The target is an HTH cro/C1-type domain-containing protein from Burkholderiales.

Target sequence: MKNADDTAEYIKNANKMLDAVIAKLGLKNDAALSRRLEVAPPVISKIRHGRLRVGASILISLHETSNFSIAELKSFF

Starting antibody Fv, numbered sequentially along each chain: VH: EVQLLESGGGLVRPGGSLRLSCAASEFTDDYLFQVWVRQAPGKGLEWVSAIIVPVNRTYYADSVKSRFTISRDNSKNTLYLQMNSLRAEDTAVYYCARFSYSGGRRSALWGRGTLVTVSS VL: QSVLTQPPSVSAAPGQKVAVSCSGSSSNIGDSAVSWYQQLPGTAPKLLIYDDDERPSGIPDRFSGSKSGTSATLGITGLQTGDEADYYCGTLDNSLDLTVFGGGTRLTVL

The predicted pose of the binder on its target:
Amino acid sequence: MKNADDTAEYIKNANKMLDAVIAKLGLKNDAALSRRLEVAPPVISKIRHGRLRVGASILISLHETSNFSIAELKSFF
Amino acid sequence: EVQLLESGGGLVRPGGSLRLSCAASEFTDDYLFQVWVRQAPGKGLEWVSAIIVPVNRTYYADSVKSRFTISRDNSKNTLYLQMNSLRAEDTAVYYCARFSYSGGRRSALWGRGTLVTVSS
Amino acid sequence: QSVLTQPPSVSAAPGQKVAVSCSGSSSNIGDSAVSWYQQLPGTAPKLLIYDDDERPSGIPDRFSGSKSGTSATLGITGLQTGDEADYYCGTLDNSLDLTVFGGGTRLTVL
């Protein structure tokens, strides 16, 4: 039960982080975010559905494009 | 439905202080800008200060920097604006607002505003 | 001086059509989603258009938004006397890292 809840909580928090970045940058959608991050569109979808963890390279890209600090991005988790 | 209600406005002399409050009717988990926007009599909207939830980074317009402080009380679901060293040019209706993005949907909520008058 | 530029006023007769322009730069309108707000006399602003061209629930389809380059436009058709209000554009400015508004446009119907 805890591991399932922890996994669902992680996915929820990753989605909140992506939504916050989209909101901060004034972007329209995930496609706009993927273009800003210079990643393939499926990367964002995979993160939202828990099929890809937010790794260091994505976190750095979010930091560089959004002006959120690494600490601020990590605080969603 | 979330509603925002401002309070704490009033008449104050130059150099005085006021604390504005913005209570939300429900707790929300949204990732959003919580914002103070003011409107001087007969003038347009002027952004004053913002806090980004949940990271709690704060922003201030140059005209109020060092005099105003935005803060939150998460347990009370309330946003505050502490206004010190008030000047006549701070006279305005102060609105709290929330701008959010969640689940592919953007929203904006505004309170009804509270009047701050800075006059001798 | 507003970061976003709007005409101070526009007018037209009932039933007619108007456009309200909002001019900015690559760091705001060119880069970020535009919202429009309606402020009826004596009331708080209300969200009218978001994401450049989307209407919230309850906003009739005679209100429309569009964006081209660094300029945005609010269109209002079938003008009614109840549409007399101040209209503001707003967007994030990525250079300033904050929300900016236009100076507002006063719509007069007849």
């Amino acid at each position: 039960m805890k591991n399932a809840d922890d996994t669902a909580e992680y996915i929820k928090n990753a989605n909140k982080m992506l939504d916050a970045v989209i909101a901060k940058l004034g972007l329209k959608n995930d496609a706009a975010l993927s273009r800003r991050l210079e990643v393939a569109p499926p990367v964002i979808s995979k993160i939202r559905h828990g099929r890809l963890r937010v790794g260091a390279s994505i976190l750095i890209s979010l930091h560089e494009t959004s002006n959120f600090s690494i600490a601020e991005l990590k605080s969603f988790f | 439905e979330v509603q925002l209600l401002e309070s704490g406005g009033g008449l104050v002399r130059p150099g005085g202080s006021l604390r504005l409050s913005c209570a939300a009717s429900e707790f929300t988990d949204d990732y959003l800008f919580q914002v103070w926007v003011r409107q001087a009599p007969g003038k347009g909207l002027e952004w004053v200060s913002a806090i980004i939830v949940p990271v709690n980074r704060t922003y201030y317009a140059d005209s109020v920097k060092s005099r105003f402080t935005i803060s939150r009380d998460n347990s009370k679901n309330t946003l505050y604006l502490q206004m010190n060293s008030l000047r006549a040019e701070d006279t305005a209706v102060y609105y709290c607002a929330r701008f959010s993005y969640s689940g592919g949907r953007r929203s904006a909520l505004w309170g009804r505003g509270t009047l701050v008058t800075v006059s001798s | 001086q507003s970061v976003l530029t709007q005409p101070p006023s526009v007018s037209a007769a009932p039933g007619q059509k108007v456009a309200v322009s909002c001019s900015g730069s690559s760091s705001n309108i060119g880069d970020s989603a535009v919202s429009w707000y309606q402020q009826l006399p004596g009331t708080a602003p209300k969200l009218l258009i978001y994401d450049d061209d989307e209407r919230p629930s309850g906003i009739p389809d005679r209100f429309s938004g569009s964006k081209s380059g660094t300029s945005a436009t609010l269109g209002i058709t079938g003008l009614q006397t109840g549409d007399e209000a101040d209209y503001y554009c707003g967007t994030l400015d990525n250079s300033l890292d904050l929300t900016v508004f236009g100076g507002g446009t006063r719509l007069t119907v007849l």

All structures and outcomes here are computed predictions, and none has been tested experimentally.

Summary for heavy S102D: a predicted setback. Heavy S102 in CDR-H3 only grazes target D19, and with aspartate there the antibody can no longer be placed reliably on the target. The likely problem is repulsion between two neighbouring carboxylates. The starting design remains the running best.

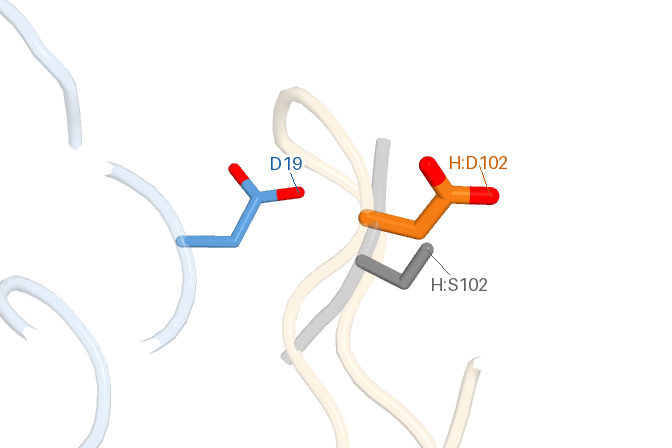
Heavy S102D beside target D19, with the old side chain in gray, the new one in orange and target residues in blue. Only one of the repeated predictions is pictured each time, with dashes for its possible hydrogen bonds; a bond that most other predictions lack is treated as absent in the text.

Heavy R57K/Y101Q/R106I appears to impair predicted binding severely. In the running best, heavy R57 in CDR-H2 forms a salt bridge with target E72 and hydrogen-bonds to the target N67 backbone. In CDR-H3, heavy Y101 lies against target D19, I22 and A23, while heavy R106 bonds to the target L27 backbone. The mutant has no trustworthy pose, so the damage cannot be traced to one mutation.

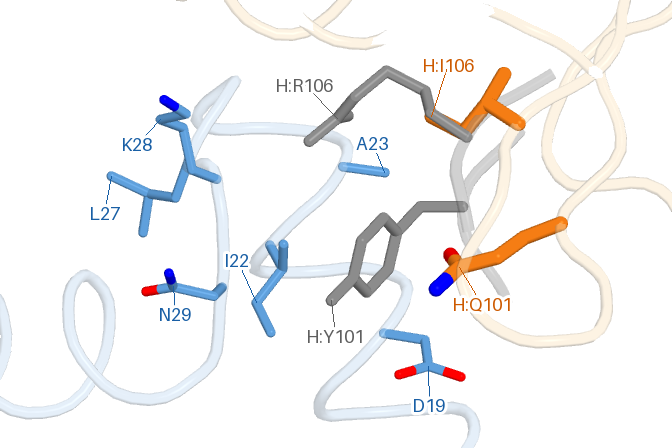
Heavy Y101Q and R106I laid onto the earlier pose, near target D19, I22, A23 and L27.

The thing to know about light I29M/L92R/N94S is that it greatly strengthens the modelled interaction. Light L92 in CDR-L3 rests against target K24 and L25. Arginine instead hydrogen-bonds to the K24 backbone and packs against L25 and G26, where a target helix ends. Exposed carbonyls at a helix end are good partners for arginine, which makes this a plausible source of the gain, though it is not tested alone. Light position 29 has no steady contact before or after, and light S94 gives up only glancing ones. All three mutations carry forward.

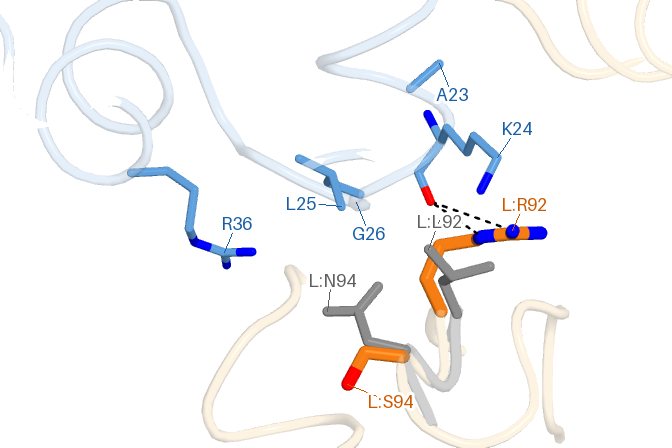
Light L92R and N94S with target A23, K24, L25, G26 and R36.

Predicted binding with light D31P holds. This CDR-L1 position loses a backbone hydrogen bond to target R36, and proline only brushes target G26, L27 and R36. Elsewhere, heavy V55 picks up contact with target F68. The lost bond seems dispensable, but with no net gain the mutation is not kept.

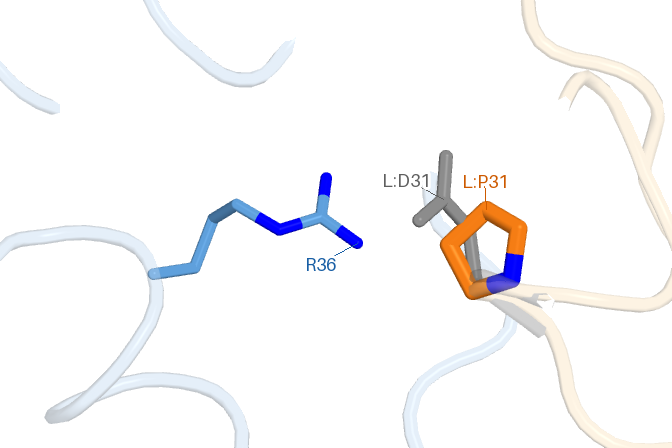
Light D31P beside target R36.

It seems that the light S32H mutant binds about as strongly as the running best in the prediction. Histidine stays against target G26 but trades serine's hydrogen bond to the target L25 backbone for one to target R36. Light D31 shifts from target R36 to target K28 and A32, heavy R106 gains a bond to the K28 backbone, and light D51 stops packing against K28. These exchanges apparently cancel, and serine stays.

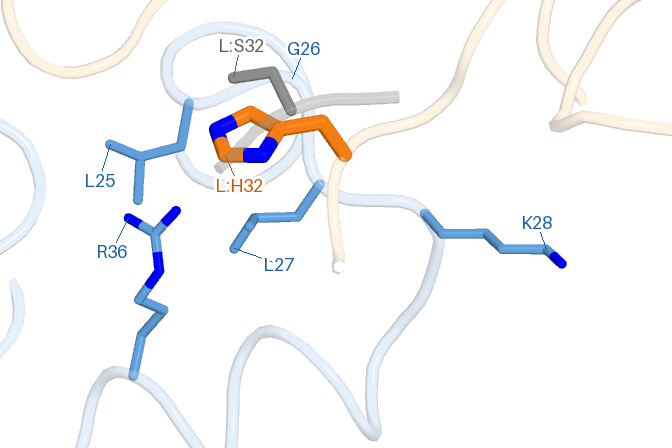
Light S32H with target L25, G26, K28 and R36.

Heavy F33Y with light S32H/P56Q yields a binder expected to grip the target far less firmly than the running best. Heavy F33 in CDR-H1 sits on target A23 and K24, and tyrosine loses both contacts, although heavy Y31 now meets target A20 and A23. Light H32 again bonds to target R36, and light position 56 makes no lasting contact. Since light S32H alone is neutral, suspicion falls on heavy F33Y, whose hydroxyl may fit poorly against the helix.

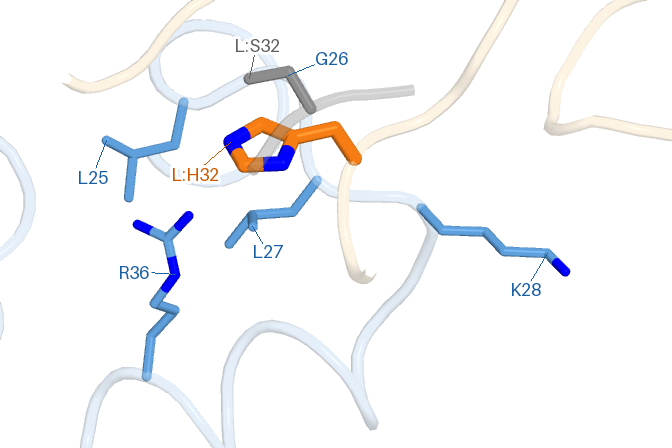
Light S32H in the triple mutant, with target L25, G26, K28 and R36.

Summary for light A33V: a predicted improvement. This CDR-L1 residue keeps its backbone-to-backbone hydrogen bond with target G26, and the larger side chain adds packing against target G26 and K28. Valine probably fills space over the loop that alanine cannot reach. Around it, the salt bridge to target K28 passes from light D52 to light D53, heavy V55 contacts target F68, and light D31 loses its bond to target R36. This mutant becomes the running best.

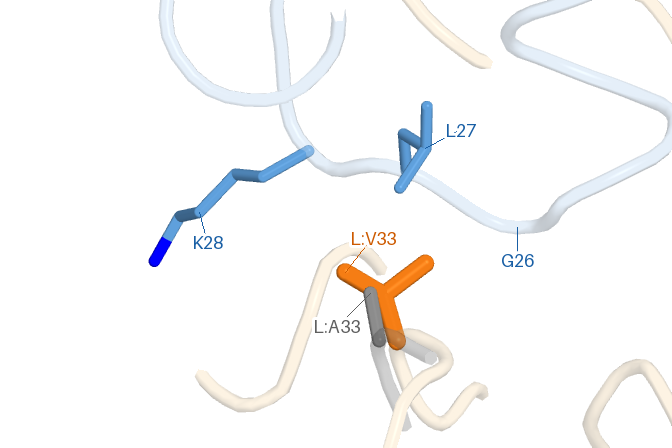
Light A33V with target G26, L27 and K28.

Heavy L32I appears to have no real effect on predicted binding. Leucine at this CDR-H1 position touches target A20, and isoleucine reaches target A23 as well. Both offer a similar hydrophobic surface to these alanines, which may be why the extra contact brings no benefit. Leucine is retained.

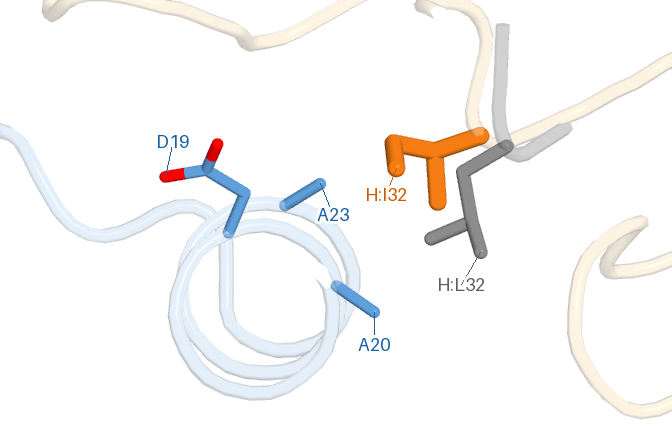
Heavy L32I with target D19, A20 and A23.

The thing to know about heavy Y101F is that it leaves the modelled interaction about as strong as before. Phenylalanine still covers target D19 and I22, though it loses target A23. The tyrosine hydroxyl therefore seems to contribute little, and the running best is unchanged.

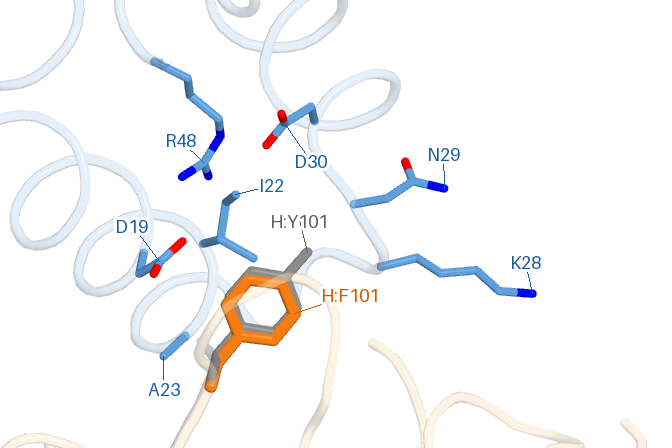
Heavy Y101F with target D19, I22, A23 and nearby residues.

Predicted binding with heavy Y101R plus light D51E/D53S worsens. Heavy R101 still lies along target D19 and I22 and adds a salt bridge to D19, but it also brings positive charge close to target R48. Light S53 loses the salt bridge to target K28, which light E51 hardly reaches, and light R92 slips off target L25. The new ion pair apparently does not cover these combined costs.

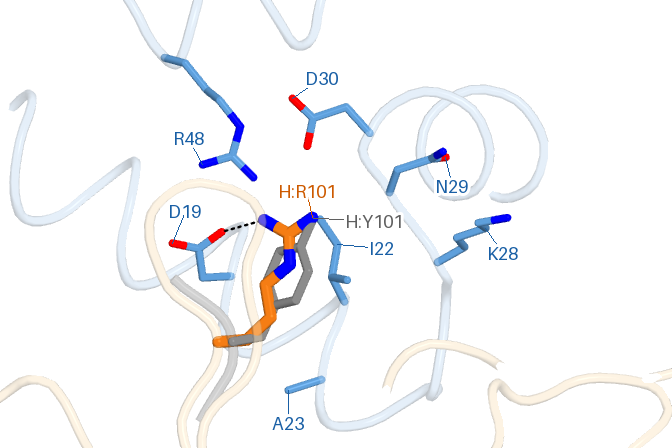
Heavy Y101R with target D19, I22, A23 and R48.

The heavy P54D/R57V/Y101F mutant seems, as modelled, to bind less strongly than the running best. Heavy D54 exchanges proline's contact with target F76 for a salt bridge to target K16. Heavy V57 packs against target F68 and E72 but cannot make arginine's polar bonds, and heavy F101 keeps only target D19. Heavy L32 and I52 gain contacts, while heavy V55 leaves target F68 and E72 and heavy F33 leaves target K24. With heavy Y101F neutral alone, the CDR-H2 mutations are the likelier cause.

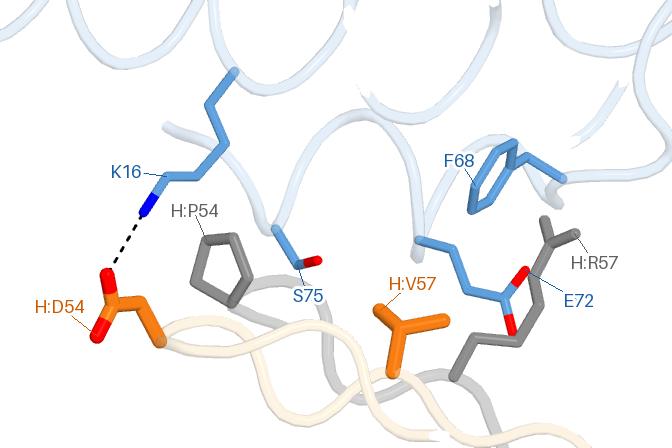
Heavy R57V and P54D with target K16, F68, E72 and S75, the old binder laid onto the new pose.

Heavy R57G/Y101L with light D51S yields a binder predicted to grip far less firmly than the running best. No reliable pose emerges, so only the old contacts offer clues. Glycine removes the side chain that bonds to target N67 and E72, and leucine replaces the ring lying on target D19, I22 and A23. Light D51 only skims target K28, making it the least likely culprit.

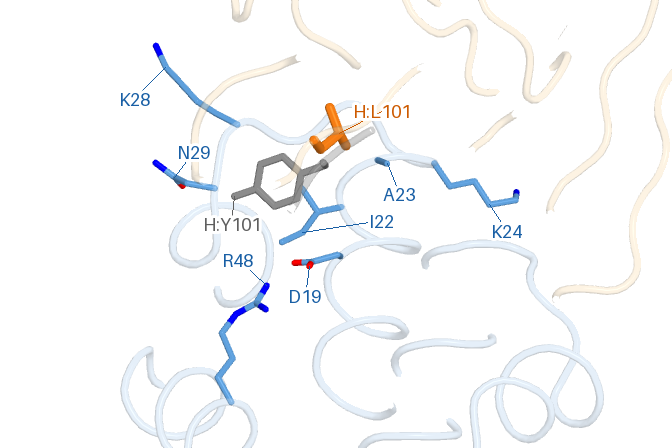
Heavy Y101L laid onto the earlier pose, near target D19, I22, A23 and R48.

Summary for heavy V55N with light D53N/D97Q: a large predicted setback. Heavy V55 nestles against target F68, E72 and F76, whereas asparagine offers only a hydrogen bond to E72. Light N53 loses the salt bridge to target K28, and light Q97 replaces the one to target K24 with hydrogen bonds to target K24 and N67. Neutral amides seem poor substitutes for hydrophobic packing and charge pairing, though their separate costs are unknown.

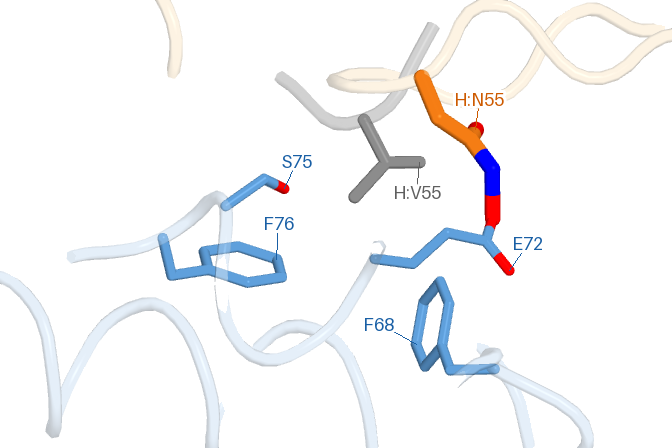
Heavy V55N with target F68, E72, S75 and F76.

Heavy L32V with light D31T/D51G appears to make no difference to computed binding. Heavy V32 still touches target A20, and light T31 is as peripheral as the aspartate it replaces. Light G51 makes a backbone hydrogen bond to target K28, light E54 gains a salt bridge to that lysine, and heavy R106 bonds to the target I22 backbone. The contacts do not explain why these additions bring no gain. The mutant is set aside.

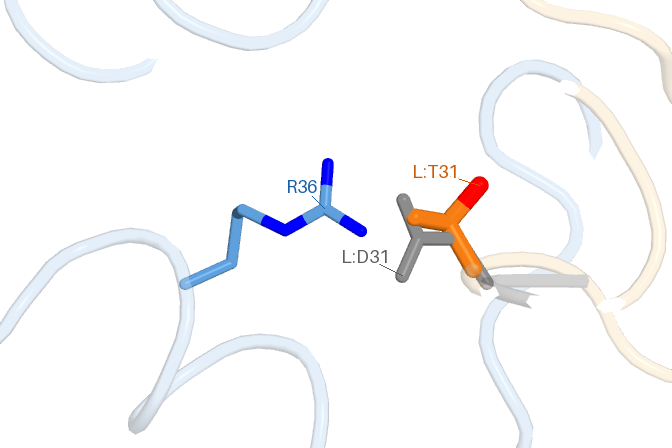
Light D31T beside target R36.

The thing to know about heavy Y101A is that it weakens the predicted interaction. Alanine reaches only target A23, losing target D19 and I22. Phenylalanine keeps those two and is tolerated, so the comparison suggests that the ring's coverage of this helix is what matters.

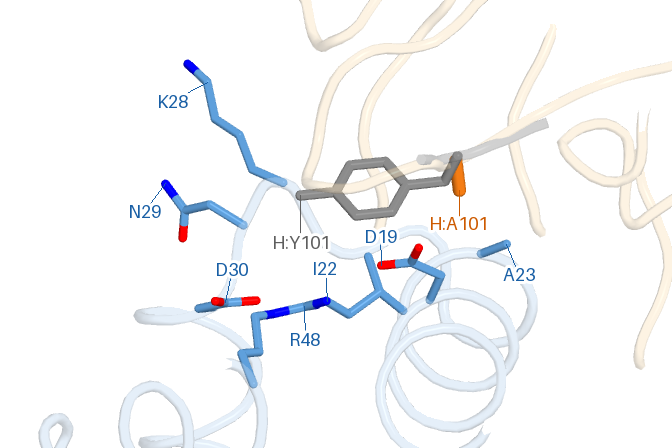
Heavy Y101A with target D19, I22, A23 and nearby residues.

Modelled binding with heavy Y101D plus light D51R/R92Y worsens sharply. Heavy D101 has no steady contact, plausibly because it is short and repelled by target D19. Light Y92 keeps target L25 but loses target K24 and G26, including the backbone hydrogen bond. Light R51 gains a backbone bond to target K28, while heavy R106 loses its bond to target L27. Both chains give up contacts, so the blame cannot be assigned to one site.

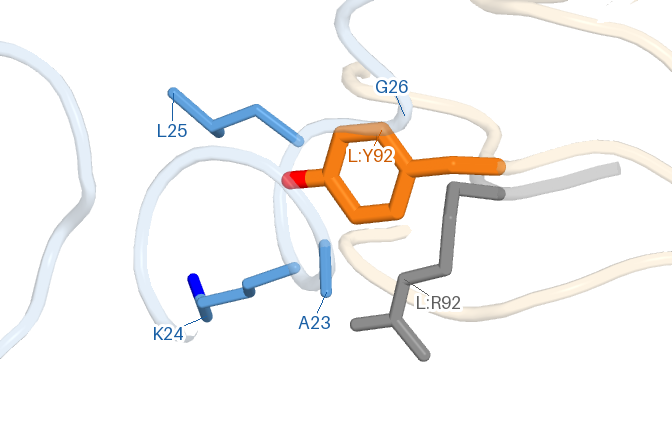
Light R92Y with target A23, K24, L25 and G26.

It seems that the heavy Y59N mutant matches the running best in predicted binding. This CDR-H2 tyrosine only grazes target K24, and asparagine makes no steady contact. Heavy V55 also loses target F68 at no evident cost. The position looks peripheral, and the mutation is not adopted.

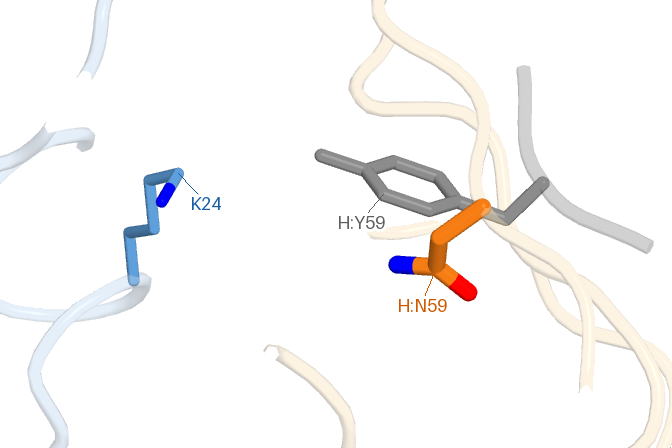
Heavy Y59N beside target K24.

Heavy D29Y with light D31W/D97Q yields a binder expected to grip less firmly than the running best. Heavy D29 in CDR-H1 pairs with target K16, and tyrosine loses that contact entirely. Light Q97 again swaps the salt bridge to target K24 for hydrogen bonds to target K24 and N67. Light W31 does settle against target R36, but that probably cannot offset removing the acidic partners of both lysines.

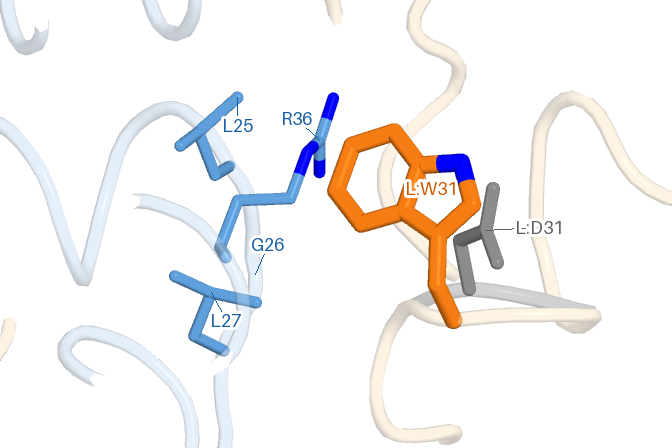
Light D31W with target L25, G26, L27 and R36.

The best design overall carries light I29M/A33V/L92R/N94S with an unchanged heavy chain. It is predicted to bind far better than the start, and its interface is modelled with confidence.

Final sequence: VH: EVQLLESGGGLVRPGGSLRLSCAASEFTDDYLFQVWVRQAPGKGLEWVSAIIVPVNRTYYADSVKSRFTISRDNSKNTLYLQMNSLRAEDTAVYYCARFSYSGGRRSALWGRGTLVTVSS VL: QSVLTQPPSVSAAPGQKVAVSCSGSSSNMGDSVVSWYQQLPGTAPKLLIYDDDERPSGIPDRFSGSKSGTSATLGITGLQTGDEADYYCGTRDSSLDLTVFGGGTRLTVL

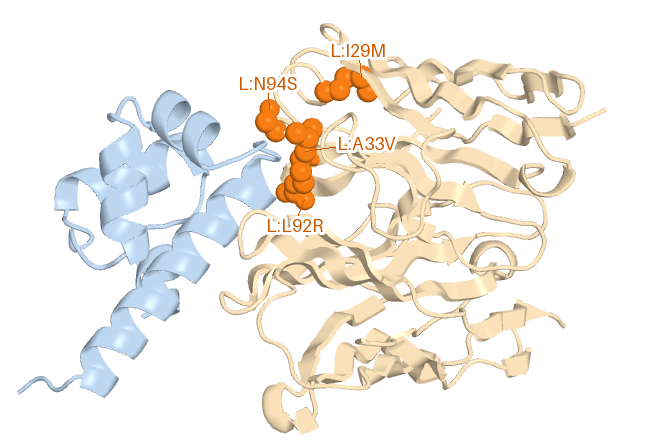
The final complex, with the target in pale blue, the binder in pale orange and side chains that differ from the start as orange spheres.

For this target, the predictions favor a close fit around its helix end and loop from K24 to K28. Valine at light 33 is the one individually demonstrated gain, adding packing while preserving a backbone bond. Arginine at light 92, bonded to the target K24 backbone, is the likeliest contributor among the other retained mutations. Along the target helix, the predictions favor an aromatic ring at heavy 101, either tyrosine or phenylalanine, and probably phenylalanine at heavy 33.

The combined mutants suggest keeping hydrophobic heavy P54 and V55 against target F76, and heavy R57 paired with target E72. They also support acids at heavy 29, light 97 and light 53, facing target K16, K24 and K28 respectively. Heavy 32 and 59 and light 31 and 32 tolerate some change without predicted benefit. The things to avoid are acids at heavy 101 or 102 near target D19, removing the ring at heavy 101, and trading established salt bridges or hydrophobic packing for neutral polar contacts.